How does a small helical protein hold on to a surface made largely of loops, where charged side chains and exposed backbone surround a few greasy groups? Any polar group it covers needs a partner to replace the lost water. That is the problem posed by this site on a MutT/nudix family protein from Vibrio. All structures and outcomes here come from computer prediction, and none from laboratory measurement.

The target: MKHLSKAIVVQDGKVLVQETVKSSSGAKVIDFPLGRVSDNESATDAARKLIVESDSNNVQHAATFSGVNEKGGRTYYAIFKADAQVKLKLAQSDMPESTRWVAPKDLPLNDFYAEDIDFIKTHLPQYS

The starting minibinder, of 77 residues: MRYESFEEFERDVYEVADYMVKNHPRFKEAYAQRMARARAEAAGLSESERRRRVAEAAYLLLDEFAEIVEREEREQQ

Backbone model:
Amino acid sequence: MKHLSKAIVVQDGKVLVQETVKSSSGAKVIDFPLGRVSDNESATDAARKLIVESDSNNVQHAATFSGVNEKGGRTYYAIFKADAQVKLKLAQSDMPESTRWVAPKDLPLNDFYAEDIDFIKTHLPQYS
Amino acid sequence: MRYESFEEFERDVYEVADYMVKNHPRFKEAYAQRMARARAEAAGLSESERRRRVAEAAYLLLDEFAEIVEREEREQQ
Repeated sequence: MKHLSKAIVVQDGKVLVQETVKSSSGAKVIDFPLGRVSDNESATDAARKLIVESDSNNVQHAATFSGVNEKGGRTYYAIFKADAQVKLKLAQSDMPESTRWVAPKDLPLNDFYAEDIDFIKTHLPQYS
Repeated sequence: MRYESFEEFERDVYEVADYMVKNHPRFKEAYAQRMARARAEAAGLSESERRRRVAEAAYLLLDEFAEIVEREEREQQ
């Protein structure tokens, strides 16, 4: 099964998102930092590895949600709250990306993968 | 992925398989055949071993289809 984990990083009432391109069409899409979950780790641990930080005590896991994905597995959404003063860096990706901090109410839902919209509407507002 | 229990693994596998059956006709046909074969091969085993064998067969088919889907996406580009 193909499990994906997305790091939902919340700081100062904003969530970190990445602009990327869909492999199937080349169209712009907005996503969260993501990685595959290996056989010997939890989905939350896989998402935490996407966050490069100097002190793990300044980024706290709040909750993890999930749903079935279109790729024969599950997508997990692991929510991390970072203290206001923490500097965060993401692990590099092979894909071009542009990251920015966006308040959840300002997220352009039409630009996300359809499968992520339920998480964004249902769960994300409670943690931002 | 590390699971806390067999029951968690079993639930996750069947939830994904159910989605794939509803949304991918080729998976639906392959799944019916693979599950029937796994159940037949597990005949005579204990209930717990039969459940494990059948869930593992579903997992393996999901892996095979994930590879097929990735290949088809590359060929469309």

The binder presents its N-terminal loop and helices 1 and 3. Each round mutates the best design so far, the incumbent, and is compared with it.

What happens with Y3G, V16L and Y59V? They are expected to hurt. In the incumbent, loop residue Y3 hydrogen bonds to target H3, Y59 on helix 3 lies against target M1, and V16 on helix 1 nestles among target M1, V68 and G72 to R74. Leucine may be too long there, but the variant has no reliable placement to inspect.

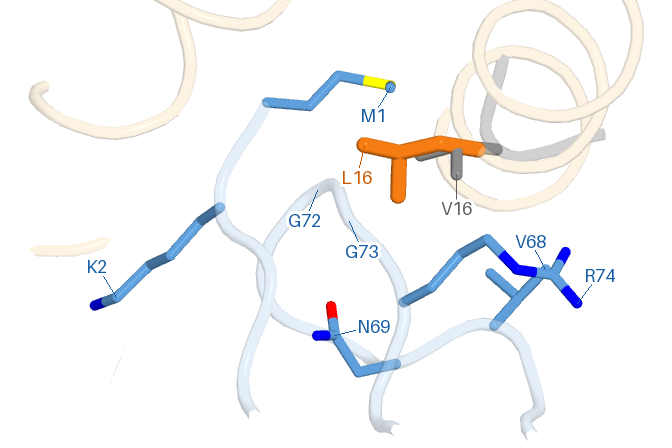
V16L overlaid on the earlier pose near target M1, V68 and R74, with the old side chain gray, the new one orange and the target blue. The close-ups each come from a single predicted structure, whose polar contacts are dashed; a bond that most other predictions lack is treated as absent in the text.

How do M1V, E15W and L62Q fare? The modelled interaction gets weaker, and the pose becomes uncertain. Binder M1 starts out against target H3, V37, A43 and Y76. Tryptophan cannot keep the salt bridge from E15 on helix 1 to target R74, and glutamine makes the helix 3 contact with target M1 more polar.

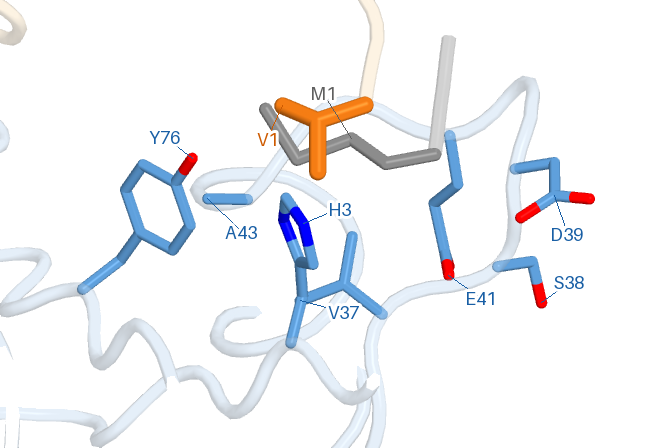
M1V with target H3, V37, A43 and Y76.

What about R2P, Y3F and D63V? This set is expected to hurt, with no dependable docking. Binder R2 makes a backbone hydrogen bond with target E41 and a salt bridge with target D45; proline has neither a backbone NH nor a charge. Valine also lacks the carboxylate that D63, on helix 3, offers the backbone of target M1.

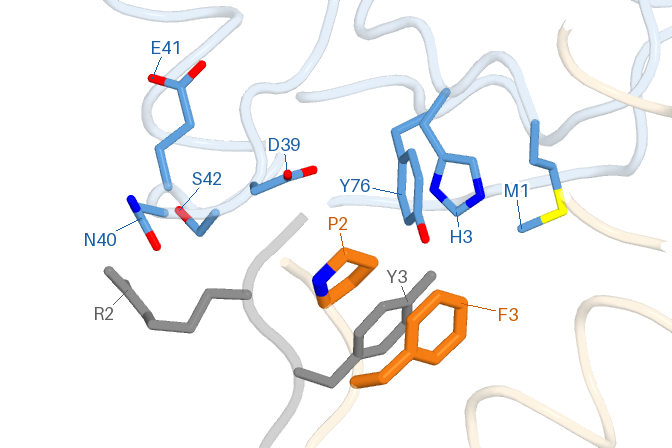
R2P and Y3F near target H3 and E41.

And R2M, Y3F and V16I? Predicted binding weakens and the placement is unclear. Methionine keeps the backbone NH but drops the charge facing target D45, phenylalanine lacks a hydroxyl to offer target H3, and isoleucine adds bulk beside the target's glycines. Any of these could matter.

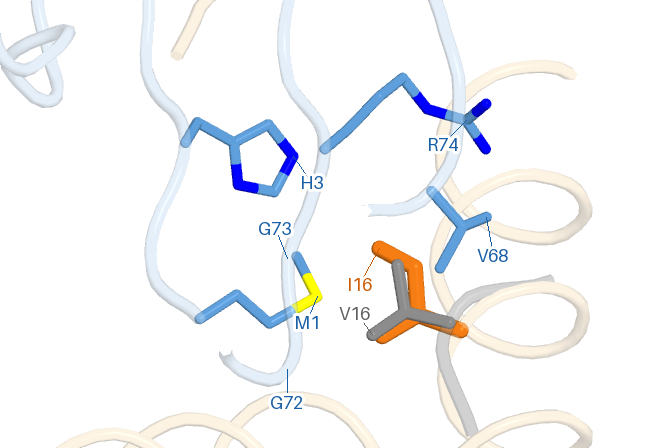
V16I near target M1, V68, G72 and G73.

What follows from M1Q, V16S and D18R? The modelled interaction weakens, leaving no trustworthy pose. Binder M1 and V16 both cover nonpolar target groups, which polar replacements probably suit less well. D18, on helix 1, has no lasting target contact to lose.

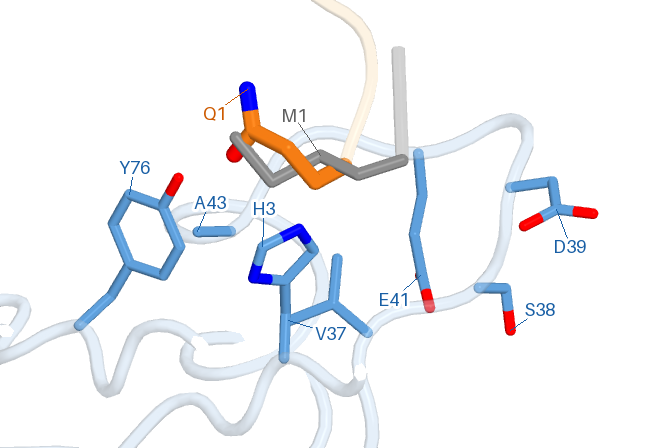
M1Q with target H3, V37 and Y76.

How does helix 3 take L62I, A66I and E70K? They are expected to hurt, and the docking is unresolved. Binder L62 rests on target M1, while binder A66 and E70 meet target K2. Reversing the charge plausibly turns the salt bridge with K2 into repulsion.

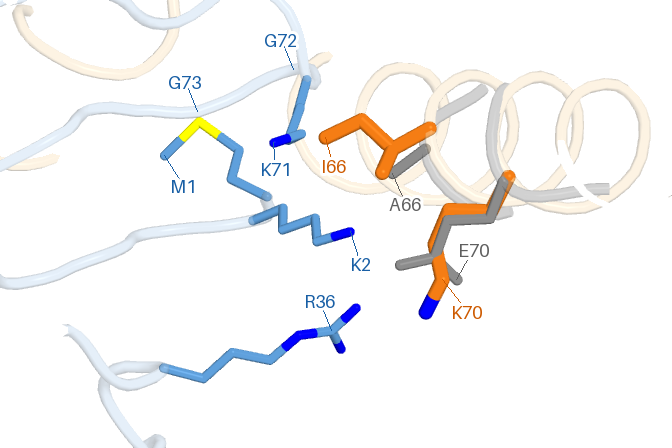
E70K and A66I overlaid on the earlier pose near target M1 and K2.

What do V16F, D63G and Q77W do? The modelled interaction gets weaker, with no firm placement. A phenyl ring may crowd the space V16 fills beside target G72 and G73, and glycine gives up the side-chain hydrogen bond to target M1. The binder's terminal Q77 only grazes target S24 beforehand.

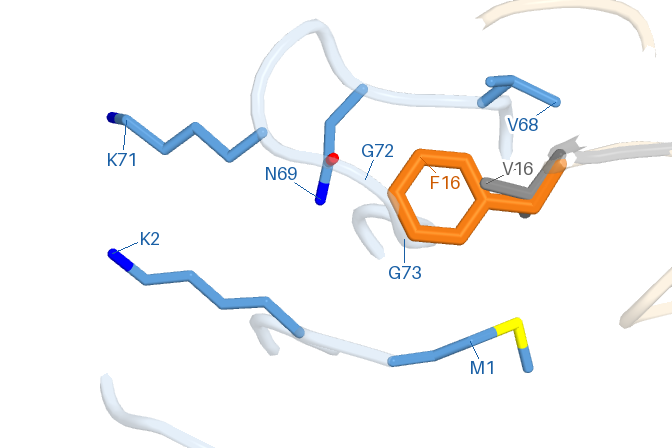
V16F overlaid on the earlier pose near target V68, G72 and G73.

Where do R2N, A66L and E70N lead? To weaker predicted binding and a doubtful pose. The neutral asparagines cannot form the salt bridges to target D45 and K2, and leucine needs more room beside K2 than alanine does.

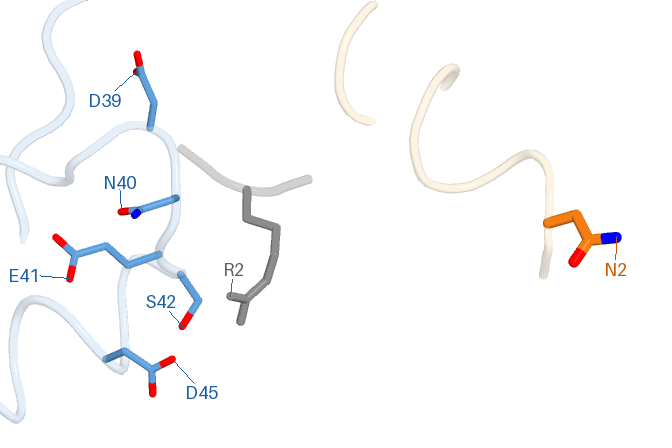
R2N overlaid on the earlier pose near target E41 and D45.

What is the effect of Y19R, L62F and A66G? They are expected to hurt, and no pose stands out. Y19 on helix 1 lays its ring against target V68 and E70. Arginine could pair with that glutamate but sacrifices the ring, while the other mutations reshape the contacts with target M1 and K2, glycine perhaps loosening helix 3.

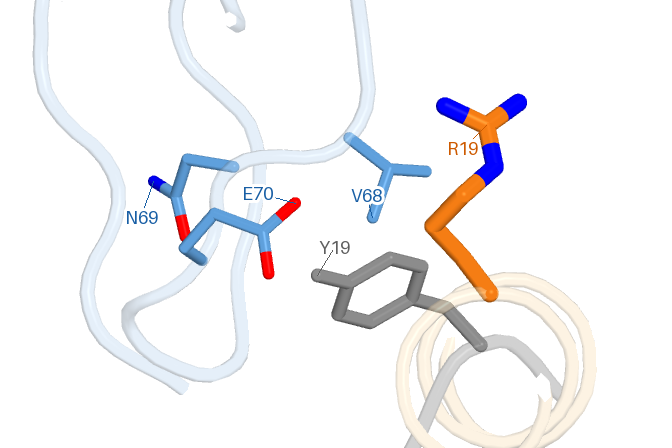
Y19R with target V68, N69 and E70.

What happens with M1I, N23K and Y59S? The modelled interaction gets much stronger, and this becomes the incumbent. On helix 1, N23 has no steady partner, whereas K23 lies along target E70 and forms a salt bridge with it. Binder I1 retains target H3, V37 and Y76 and the backbone bond to S38, but not A43. S59 only brushes target M1, which binder F9 now contacts.

Binder R2 picks up target N40 and E15 picks up V68, while the R2 bridge to target D45 and the D12 hydrogen bond to target Y76 disappear. The new charge pair is an attractive explanation, though no variant isolates it.

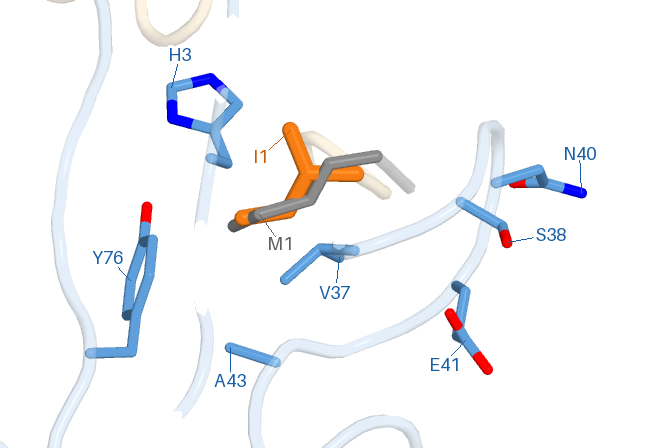
M1I with target H3, V37, S38 and Y76.

How do R2Q, F9E and K23R compare? They are expected to hurt. Binder R23 preserves the bridge to target E70, and Q2 keeps the backbone bond to E41 but leaves N40. On helix 1, E9 loses the phenyl ring's contact with target M1, and Y19 lets go of target N69. These losses seem to outweigh new contacts from I1 to target D39 and V16 to target V68.

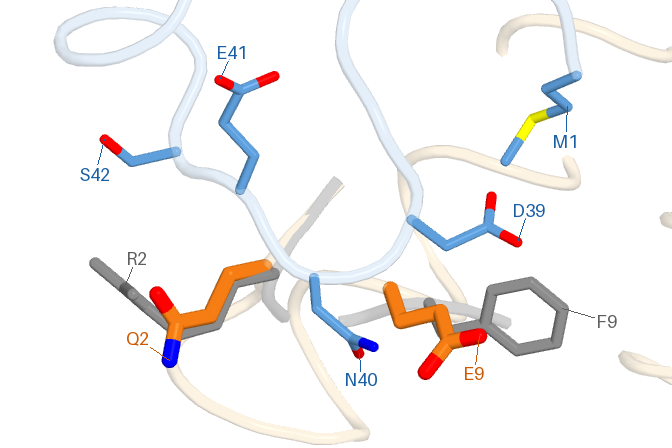
R2Q and F9E near target M1, N40 and E41.

What about E15Y, Y19W and E70I? Predicted binding falls sharply, and the pose is no longer credible. The mutations remove the acids paired with target R74 and K2 and enlarge the ring against target V68 to E70, so both charge and shape may suffer.

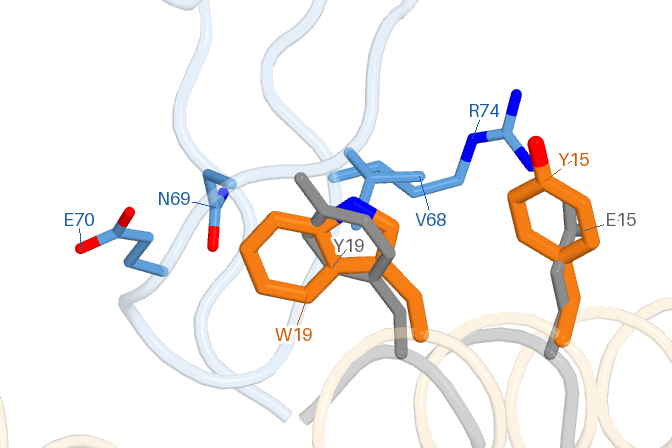
Y19W and E15Y near target V68, E70 and R74.

What comes of I1S, Y19F and D63S? The modelled interaction gets far weaker, without a settled placement. Serine offers little of the surface that I1 presents to target V37 and Y76, and S63 may be too short to reach the backbone of target M1. F19 keeps the ring but loses its hydroxyl.

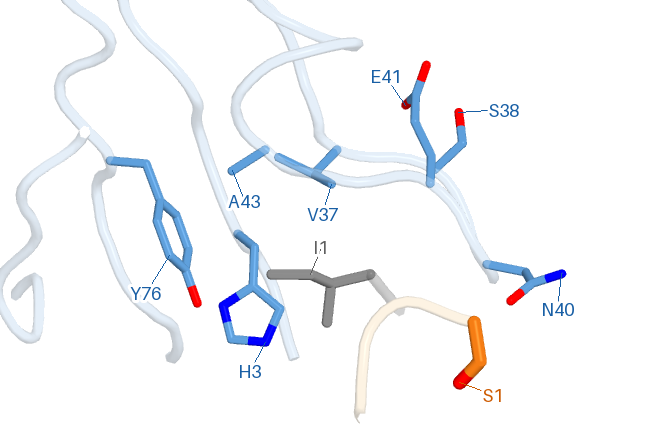
I1S overlaid on the earlier pose near target H3, V37 and Y76.

How do V13I, E15D and E73L fare? They are expected to hurt badly, and the docking becomes unreliable. Isoleucine enlarges a helix 1 contact with target M1, and aspartate shortens the reach toward target R74. Leucine cannot replace the salt bridge from E73, on helix 3, to target K71.

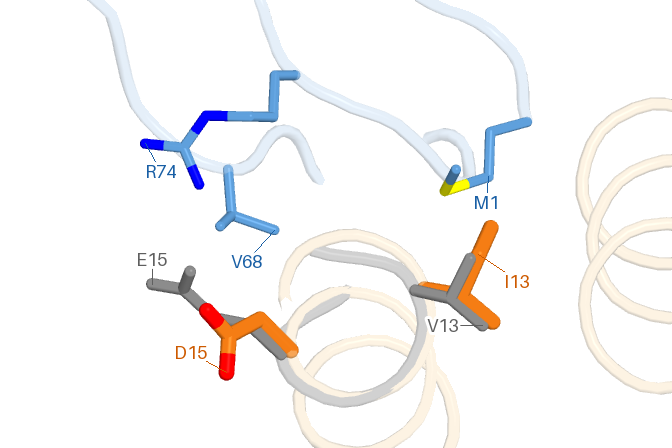
E15D and V13I overlaid on the earlier pose near target M1, V68 and R74.

And Y3T, V13L and D63H? The modelled interaction weakens greatly, with the binder's position left open. Threonine probably cannot reach target H3 as tyrosine does, and the larger L13 and H63 may both crowd target M1.

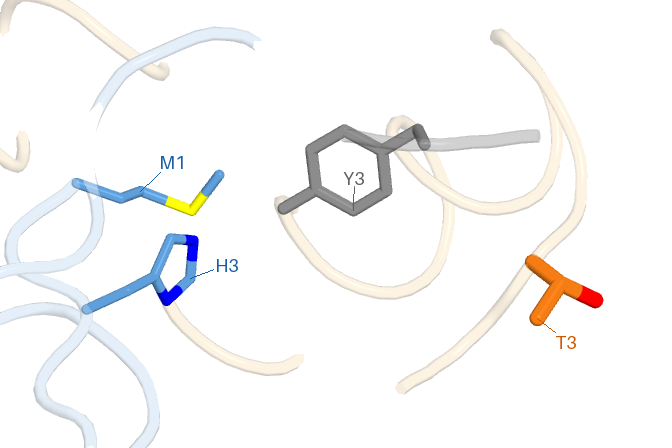
Y3T overlaid on the earlier pose near target M1 and H3.

What do R2E, M20Q and E70R do? They are expected to hurt a great deal, and yield no convincing pose. The reversals put an acid near target E41 and a base near target K2, inviting repulsion at both. Glutamine also makes the helix 1 contact between M20 and target K71 and G72 more polar.

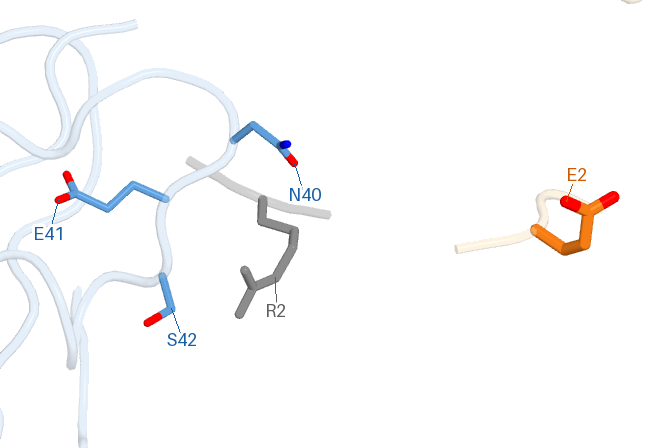
R2E overlaid on the earlier pose near target N40, E41 and S42.

Where do I1L, Y3W and F9I lead? To a much weaker modelled interaction and an uncertain placement. All stay largely nonpolar, so shape may be the issue: leucine branches differently against target V37 and Y76, tryptophan alters the partner of target H3, and isoleucine replaces the ring on target M1.

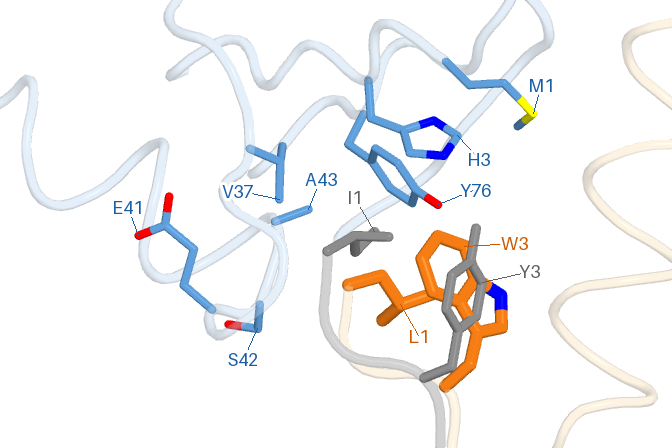
I1L and Y3W near target H3, V37 and Y76.

What is the effect of I1V, F65M and V69I? They are expected to help, and the variant takes over as incumbent. Binder V1 keeps the partners of I1. On helix 3, position 65 still has no steady target contact and position 69 still just skims target E70. Binder V16 gains target V68 and M20 gains target E70, hinting that helix 1 settles closer, but the mutated residues' own contacts do not explain the result. Valine also appeared at position 1 in the second round, so its company evidently matters.

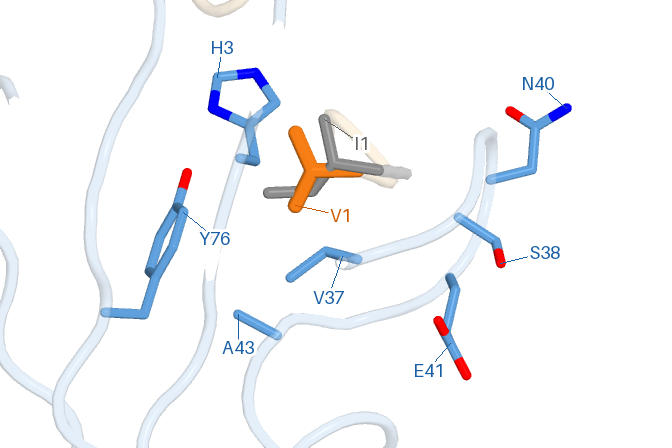
I1V with target H3, V37, S38 and Y76.

What happens with K23R, E70N and Q77Y? The modelled interaction gets weaker. Binder R23 keeps the bridge to target E70 but no longer lies along it, N70 trades the bridge to target K2 for a glancing touch, and Y19 loses target N69. Y77 exchanges a hydrogen bond to target S23 for one to E115 and rests on target L4, L34 and Y113, apparently too little compensation.

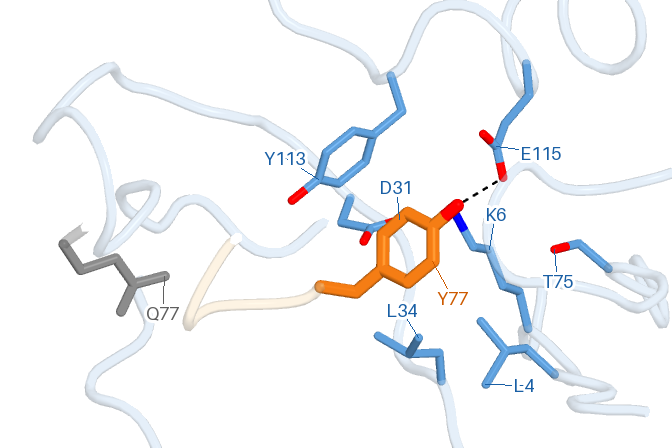
Q77Y, with the old binder overlaid on the new pose, near target L4, L34, Y113 and E115.

The best design overall comes from round 18 and carries M1V, N23K, Y59S, F65M and V69I. Its predicted binding is much stronger than the start's, and its modelled interface is confident.

Its sequence: VRYESFEEFERDVYEVADYMVKKHPRFKEAYAQRMARARAEAAGLSESERRRRVAEAASLLLDEMAEIIEREEREQQ

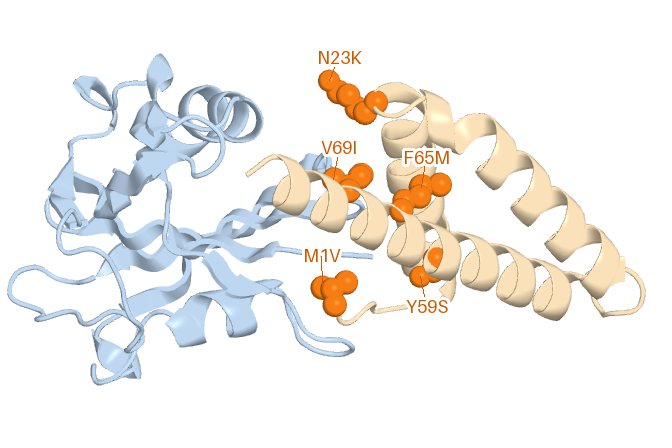
The final complex, with the target pale blue, the binder pale orange and the side chains changed from the start as orange spheres.

Because mutations always came in groups, this target's preferences are inferences. The predictions favor a β-branched nonpolar residue, valine or isoleucine, at binder position 1 against target H3, V37 and Y76. The binder's first two residues make backbone bonds to target S38 and E41, with arginine preferred at position 2 and Y3 bonding to H3. Binder F9, V13, V16 and L62 surround target M1, D63 bonds to its backbone, and Y19 and M20 cover the stretch from target V68 to G72.

Around this core, the predictions favor complementary charges: binder D12 and E15 for target R74, binder E70 for target K2, binder E73 for target K71, and binder K23 for target E70. They disfavor sets of mutations that reverse or remove these charges, put polar groups at binder positions 1, 9 or 16, or add bulk at 13 or 16.